A site that sets leucine and tyrosine side chains among arginines and aspartates poses a mixed chemical problem. A binder has to cover nonpolar surface, yet any charged group it shields from water needs a polar partner in return. Here the site belongs to a helix-turn-helix transcriptional regulator, and the binder is a 79-residue miniprotein with an N-terminal loop and two helices. All structures and outcomes are computational predictions, not experimental measurements.

Target sequence: MADEINEIGDRLRWIREARQMNQATFCRLVKIEQQAWNNYERGTRRISLDQALKVCAKTGASLDFIYRGISSALPHDLAMAIEEQQRKGARRR

Starting binder: SNDPNKPLIDPAGEPLSAASLQFHIDIVKFDIKLYTEQIKNSKSEKDRKRLERWLAESIAELERSQVQLPKAIERDAQQ

Predicted complex (target, then binder):
Amino acid sequence: MADEINEIGDRLRWIREARQMNQATFCRLVKIEQQAWNNYERGTRRISLDQALKVCAKTGASLDFIYRGISSALPHDLAMAIEEQQRKGARRR
Amino acid sequence: SNDPNKPLIDPAGEPLSAASLQFHIDIVKFDIKLYTEQIKNSKSEKDRKRLERWLAESIAELERSQVQLPKAIERDAQQ
């Protein structure tokens, strides 16, 4: 259960990092309050559906990717950029 | 937005399917239960007020999704 929320948070962070944006800039793009976004990325709160749709609308991400980790419907360029961020995060760990 | 009559729109510009809405209804119901328990166990007024806000937001999302679910079932049946 807690691991699922952390995995969602990681995927949100990867979406933001794929756009090479800090949290403040990304939150202005997707119109999400920055403290709420920080909670989503850190896994202290599961992103709500309404907020996740704001991310999808601006980034091309899918709900299936955010909530389930399913990448098959992602636009190709986004999928590649996210995969690069996953590799960077894995090396740092 | 919190307008329960406005459909939730996926990235392709289509209203969410009934299956997708049901999946998210189940998630938000779990979160409502979780926040309710965390409020009972909260150790500070600051934490309790934050959790109460999150709970209220989750309840509003559930209500919106529940209003949209029968509409999505109708749309899915017409395909």

Each step applies its swaps to the working design, the best binder so far, and is judged against it.

Step 1 introduces Leu16→Val/Glu57→Asp, and the modelled interaction gets weaker. In the binder's loop, Leu16 rests against target Leu49 and Leu63, whereas the shorter valine only grazes target Leu53 and Leu63. Asp57, in the binder's second helix, keeps the salt bridge to target Arg45. Poorer nonpolar contact is the likelier cause, though the swaps are not separated. The starting binder remains the working design.

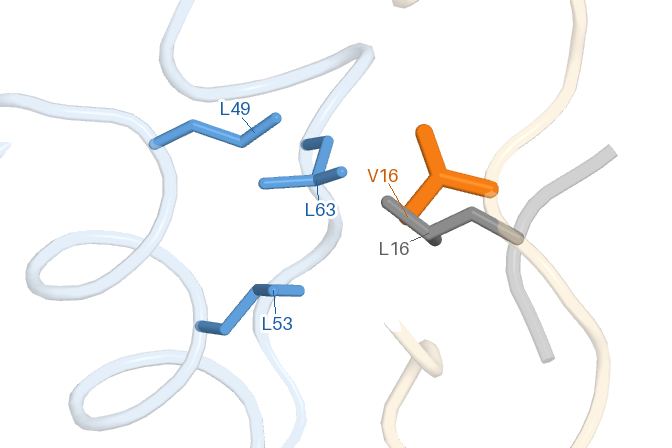
Leu16→Val beside target Leu49, Leu53 and Leu63, with the old side chain gray, the new one orange and target residues blue. The close-ups each come from a single predicted structure, whose polar contacts are dashed; some don't hold up in repeat predictions, and the text doesn't count them.

With Ser1→His/His24→Trp in step 2, the modelled interaction becomes much weaker. Binder Ser1 only brushes target Asp50, but His24, in the first helix, lies against target Leu49 and Tyr67. The variant cannot be placed reliably, so its contacts are unknown. Tryptophan may simply be too large for the space that histidine occupies.

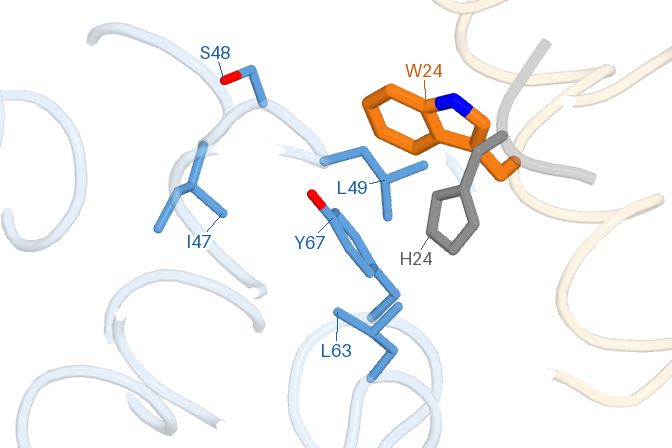
His24→Trp among target Ile47, Ser48, Leu49, Leu63 and Tyr67.

Step 3, Leu16→Gln/Ser20→Ala, greatly weakens the modelled interaction. No dependable binding geometry emerges. Binder Ser20, in the first helix, has only marginal contact with target Leu63 beforehand, so suspicion falls on position 16, where glutamine would press a polar amide against the target's leucines.

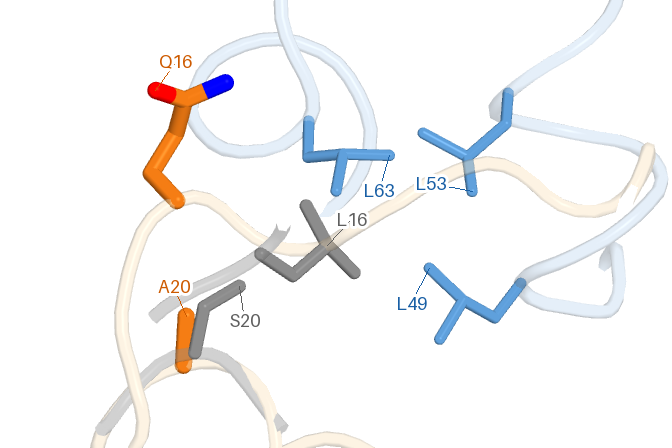
Leu16→Gln/Ser20→Ala near target Leu49, Leu53 and Leu63, with the variant laid onto the earlier pose.

In step 4, Trp54→Arg/Glu61→Met leaves the modelled interaction far weaker. In the binder's second helix, Trp54 lies against target Asn39 and Arg45, while Glu61 hydrogen-bonds to the backbone of target Leu49. The variant has no trustworthy placement, but chemistry suggests a cost at both sites: arginine would face a like charge, and methionine is a poor hydrogen-bond acceptor.

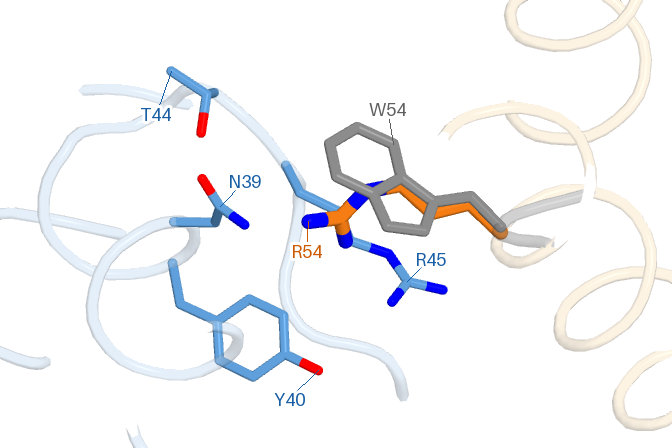
Trp54→Arg near target Asn39, Tyr40, Thr44 and Arg45, with the variant superposed on the earlier pose.

Step 5 pairs Tyr35→Glu/Trp54→Tyr and gives a weaker modelled interaction. In the binder's first helix, Tyr35 only skims target Arg45 and Arg46, whereas Glu35 forms a salt bridge with Arg45. Binder Tyr54 stays against that arginine and adds a backbone hydrogen bond to it, but loses target Asn39. The added polar contacts may not repay the lost aromatic surface. The working design is still the starting sequence.

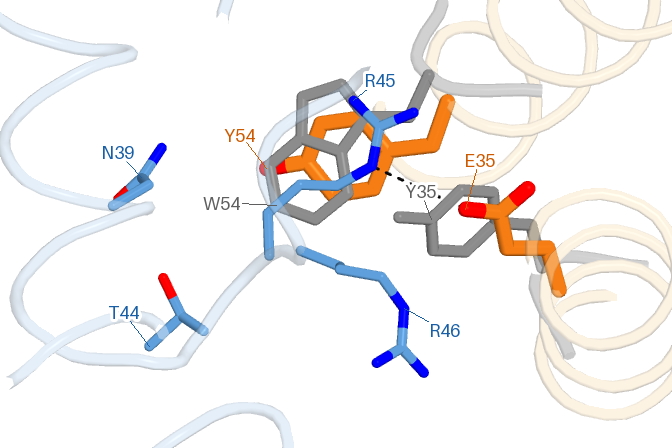
Tyr35→Glu/Trp54→Tyr with target Asn39, Thr44, Arg45 and Arg46.

Step 6 introduces Leu16→Phe/Asp31→Ser, and the modelled interaction gets stronger. Binder Phe16 covers target Leu49 and Leu63, as leucine does. In the first helix, Ser31 exchanges the aspartate's salt bridge to target Arg46 for a hydrogen bond, so a negative charge appears dispensable there. Elsewhere, binder Ser20 gains hydrogen bonds to target Asp64 and Arg68, and binder Ile27 reaches target Met1, while binder Leu8 leaves target Leu53. Neither swap can be credited alone, and both enter the working design.

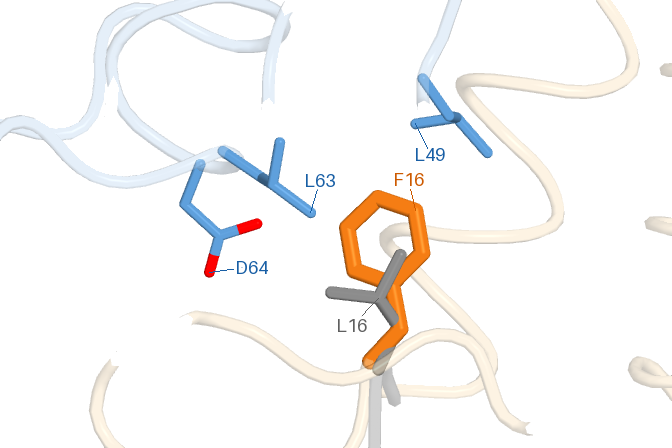
Leu16→Phe beside target Leu49, Leu63 and Asp64, with the old binder laid onto the new pose.

With Leu8→Tyr/His24→Phe in step 7, the modelled interaction becomes stronger. The partners stay the same: binder loop position 8 meets target Leu49, and position 24 meets target Leu49 and Tyr67. Phenylalanine offers a ring less polar than histidine and smaller than tryptophan, which plausibly suits those neighbors, but the contacts themselves do not explain the gain. Both swaps are carried forward.

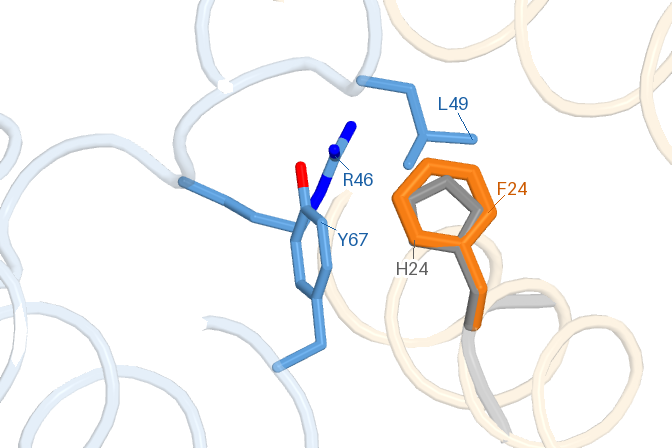
His24→Phe with target Arg46, Leu49 and Tyr67.

Step 8, Phe16→Asp/Ser20→Asn, makes the modelled interaction much weaker. Binder Asp16 keeps target Leu49 but loses Leu63, and binder Asn20 lacks the serine's hydrogen bonds to target Asp64 and Arg68. The binder shifts, and its Asp10 and Glu61 lose their hydrogen bonds to the target backbone. As with glutamine, a polar group at position 16 probably fits poorly against leucines. The pair is discarded.

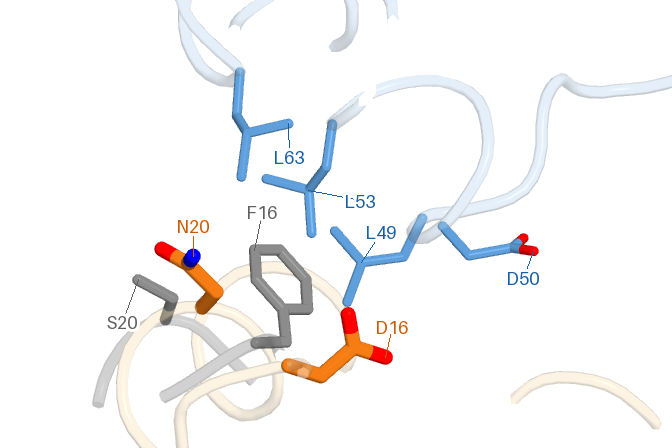
Phe16→Asp/Ser20→Asn near target Leu49, Asp50, Leu53 and Leu63, with the old binder superposed on the new pose.

After Asp26→Tyr/Ser31→Tyr in step 9, the modelled interaction is weaker. Both first-helix positions actually gain contact. Binder Tyr26 settles on target Met1, which the aspartate hardly reaches. Binder Tyr31 lies against target Ile5, Arg45 and Arg46 and hydrogen-bonds to the backbone of Gly43, although the serine's hydrogen bond to Arg46 disappears. That loss or crowding could be responsible, but the contacts give no clear answer.

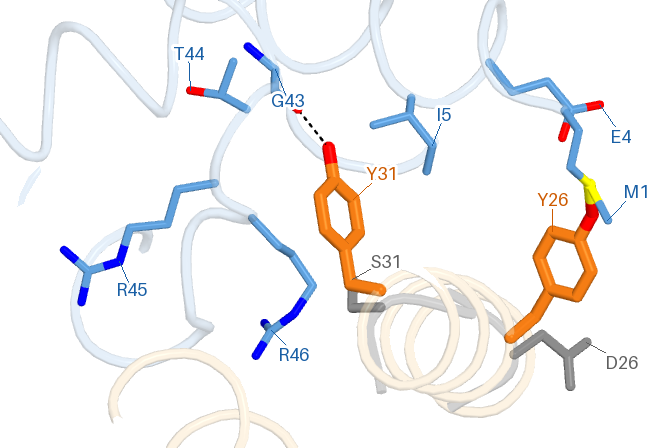
Asp26→Tyr/Ser31→Tyr with target residues including Met1, Ile5, Gly43, Arg45 and Arg46.

Step 10 brings Tyr35→Ser/Trp54→Asp, and the modelled interaction weakens sharply. In the working design, Tyr35 hydrogen-bonds to the backbone of target Arg46, whereas the short serine makes no lasting contact. Binder Asp54 forms a salt bridge with target Arg45 but gives up Asn39. As in step 5, pairing a charge with this arginine does not seem to compensate for losing aromatic surface.

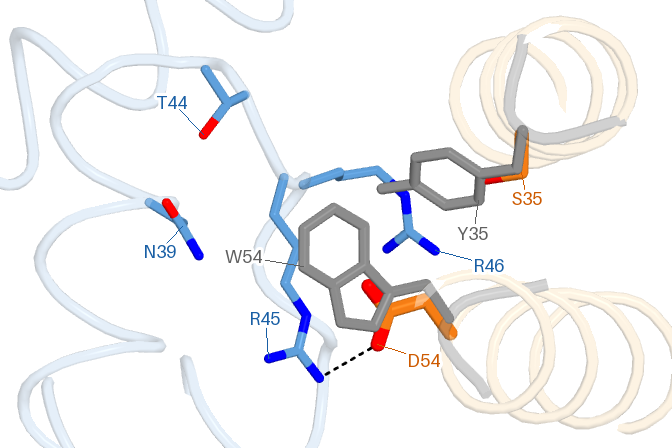
Tyr35→Ser/Trp54→Asp beside target Asn39, Thr44, Arg45 and Arg46.

In step 11, Phe24→Asn/Phe30→Thr yields a weaker modelled interaction. Binder Asn24 retains target Leu49 and hydrogen-bonds to Arg46, but no longer meets Tyr67. Further along the first helix, Phe30 covers target Met1, Ala2 and Ile5, of which threonine keeps only Met1. Both swaps replace a ring with a small polar group, so reduced nonpolar burial is a reasonable explanation.

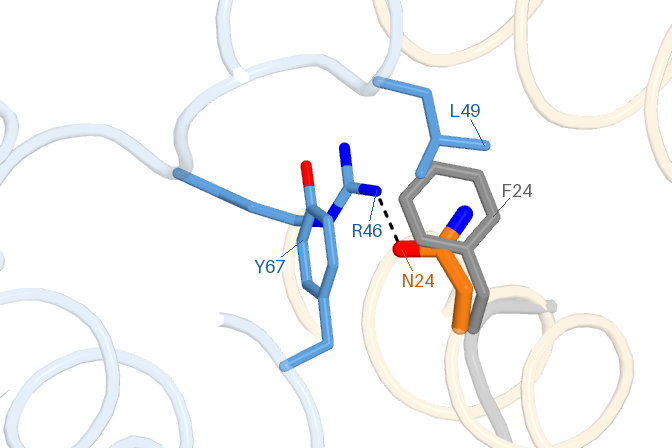
Phe24→Asn with target Arg46, Leu49 and Tyr67.

With Tyr35→Trp/Glu61→Tyr in step 12, the modelled interaction gets far weaker. Both original binder residues hydrogen-bond to the target backbone, Tyr35 at Arg46 and Glu61 at Leu49, and the glutamate also forms a salt bridge with target Arg46. The variant finds no reliable position on the target. Bulkier rings presumably cannot reproduce these direction-sensitive bonds.

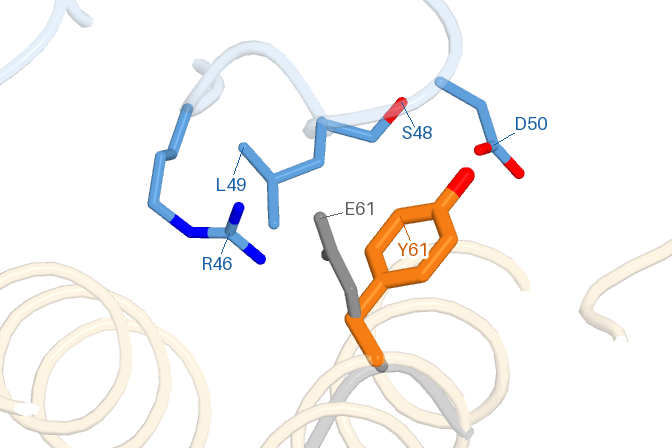
Glu61→Tyr near target Arg46, Ser48, Leu49 and Asp50, with the variant laid onto the earlier pose.

Step 13 combines Trp54→Asp/Glu61→His and gives a much weaker modelled interaction. The binder sits differently, with its Asp54 away from target Asn39 and Arg45 and only grazing Ser48. Binder His61 touches target Leu49 and hydrogen-bonds to Asp50, but lacks the glutamate's salt bridge and backbone bond. The original pair may help fix the orientation of the second helix.

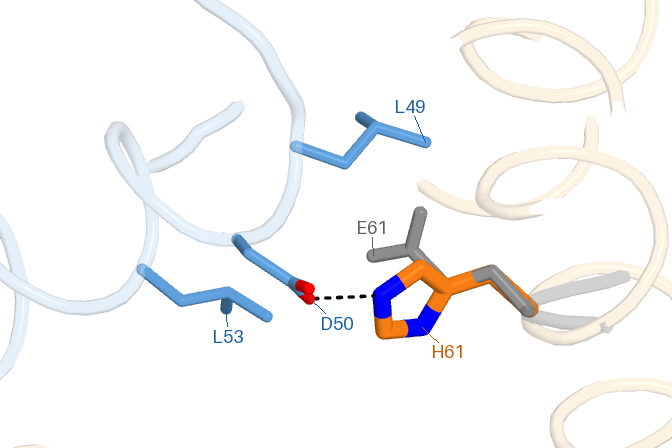
Glu61→His beside target Leu49, Asp50 and Leu53, with the old binder laid onto the new pose.

Step 14, Phe23→Leu/Trp54→Leu, weakens the modelled interaction. In the binder's first helix, Leu23 keeps the phenylalanine's contact with target Arg68 and adds Leu63 and Tyr67. Binder Leu54 retains target Arg45 but not Asn39. Loop contacts also rearrange, with binder Asp10 losing its hydrogen bond to the backbone of target Leu63. One reading is that position 54 needs a broad, flat ring and not just a nonpolar group. The working design remains that of step 7.

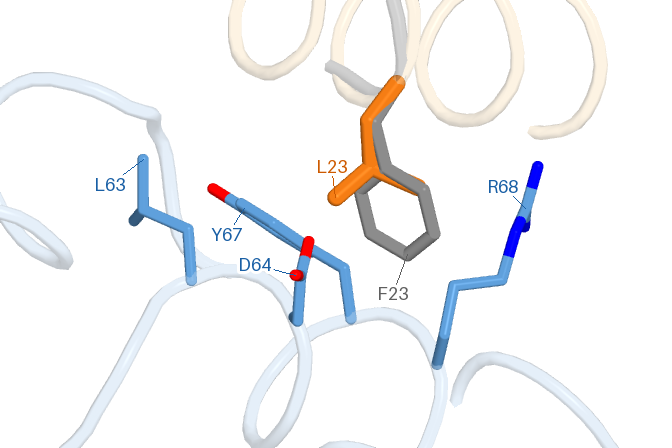
Phe23→Leu among target Leu63, Asp64, Tyr67 and Arg68, with the old binder superposed on the new pose.

After Ala19→Trp/Trp54→Glu in step 15, the modelled interaction is far weaker. Binder Ala19, in the first helix, sits just within reach of target Arg68, and the variant gives no credible complex to compare. Removing the ring from target Asn39 and Arg45 fits the earlier losses, though added bulk at position 19 may also contribute.

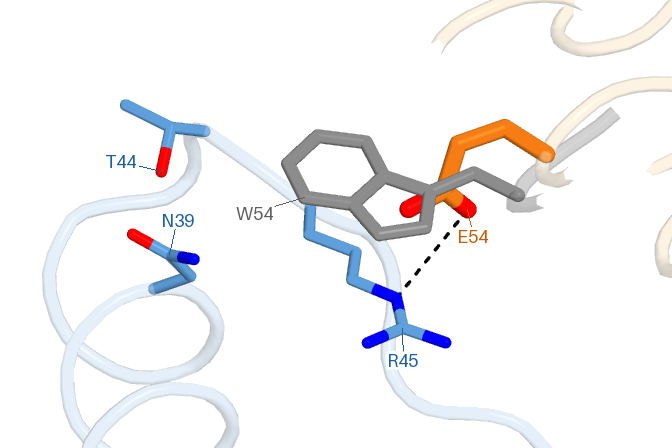
Trp54→Glu with target Asn39, Thr44 and Arg45.

Step 16 brings Phe16→Leu/Leu34→Tyr, and the modelled interaction gets stronger. Binder position 16 returns to leucine and still meets target Leu49 and Leu63. In the first helix, Leu34 has no persistent partner, whereas Tyr34 reaches target Ala2 and Ile5. Binder Tyr8 gains target Asp50 and Leu53, and binder Phe23 gains target Leu63, while binder Asp10 and Ser20 lose hydrogen bonds to target Leu63 and Asp64, respectively. Wider coverage of the target's N-terminal helix is a plausible cause, but neither swap is isolated. Both are kept.

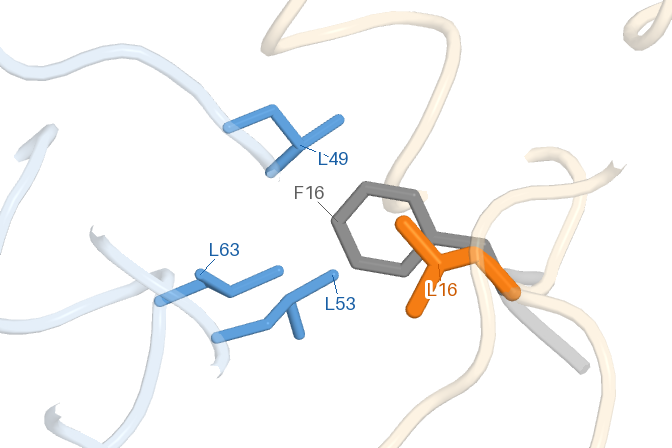
Phe16→Leu beside target Leu49, Leu53 and Leu63, with the old binder laid onto the new pose.

The best design overall carries Leu8→Tyr/His24→Phe/Asp31→Ser/Leu34→Tyr. Its interface is predicted with confidence, and its modelled interaction is far stronger than that of the starting binder.

Final binder: SNDPNKPYIDPAGEPLSAASLQFFIDIVKFSIKYYTEQIKNSKSEKDRKRLERWLAESIAELERSQVQLPKAIERDAQQ

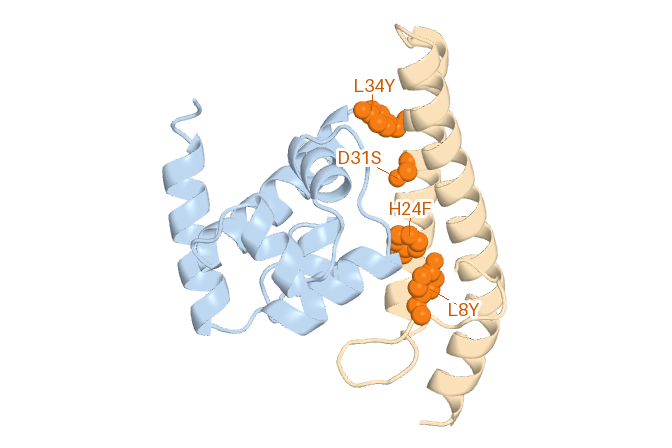
The whole final complex, with the target pale blue, the binder pale orange and side chains that differ from the start as orange spheres.

Because the swaps come in pairs, preferences at single positions remain inferences. The predictions favor nonpolar cover for target Leu49, Leu53, Leu63 and Tyr67, supplied by binder Tyr8, leucine or phenylalanine at position 16, Phe23, Phe24 and Ile27. They also favor aromatic rings at binder positions 30 and 34, over the target's N-terminal residues.

Around target Arg45 and Arg46, the predictions favor tryptophan at binder position 54, a small hydrogen-bonding serine at 31, and Tyr35 and Glu61 to engage the target backbone. Salt bridges from binder Glu57 to target Arg45 and from binder Arg64 to target Asp50 accompany these contacts.

The predictions disfavor short or polar side chains at binder position 16, tryptophan or asparagine at 24, tyrosine at 31, and every replacement tried at 35, 54 and 61. Above all, they argue against trading well-fitted aromatic surface for an extra salt bridge or hydrogen bond.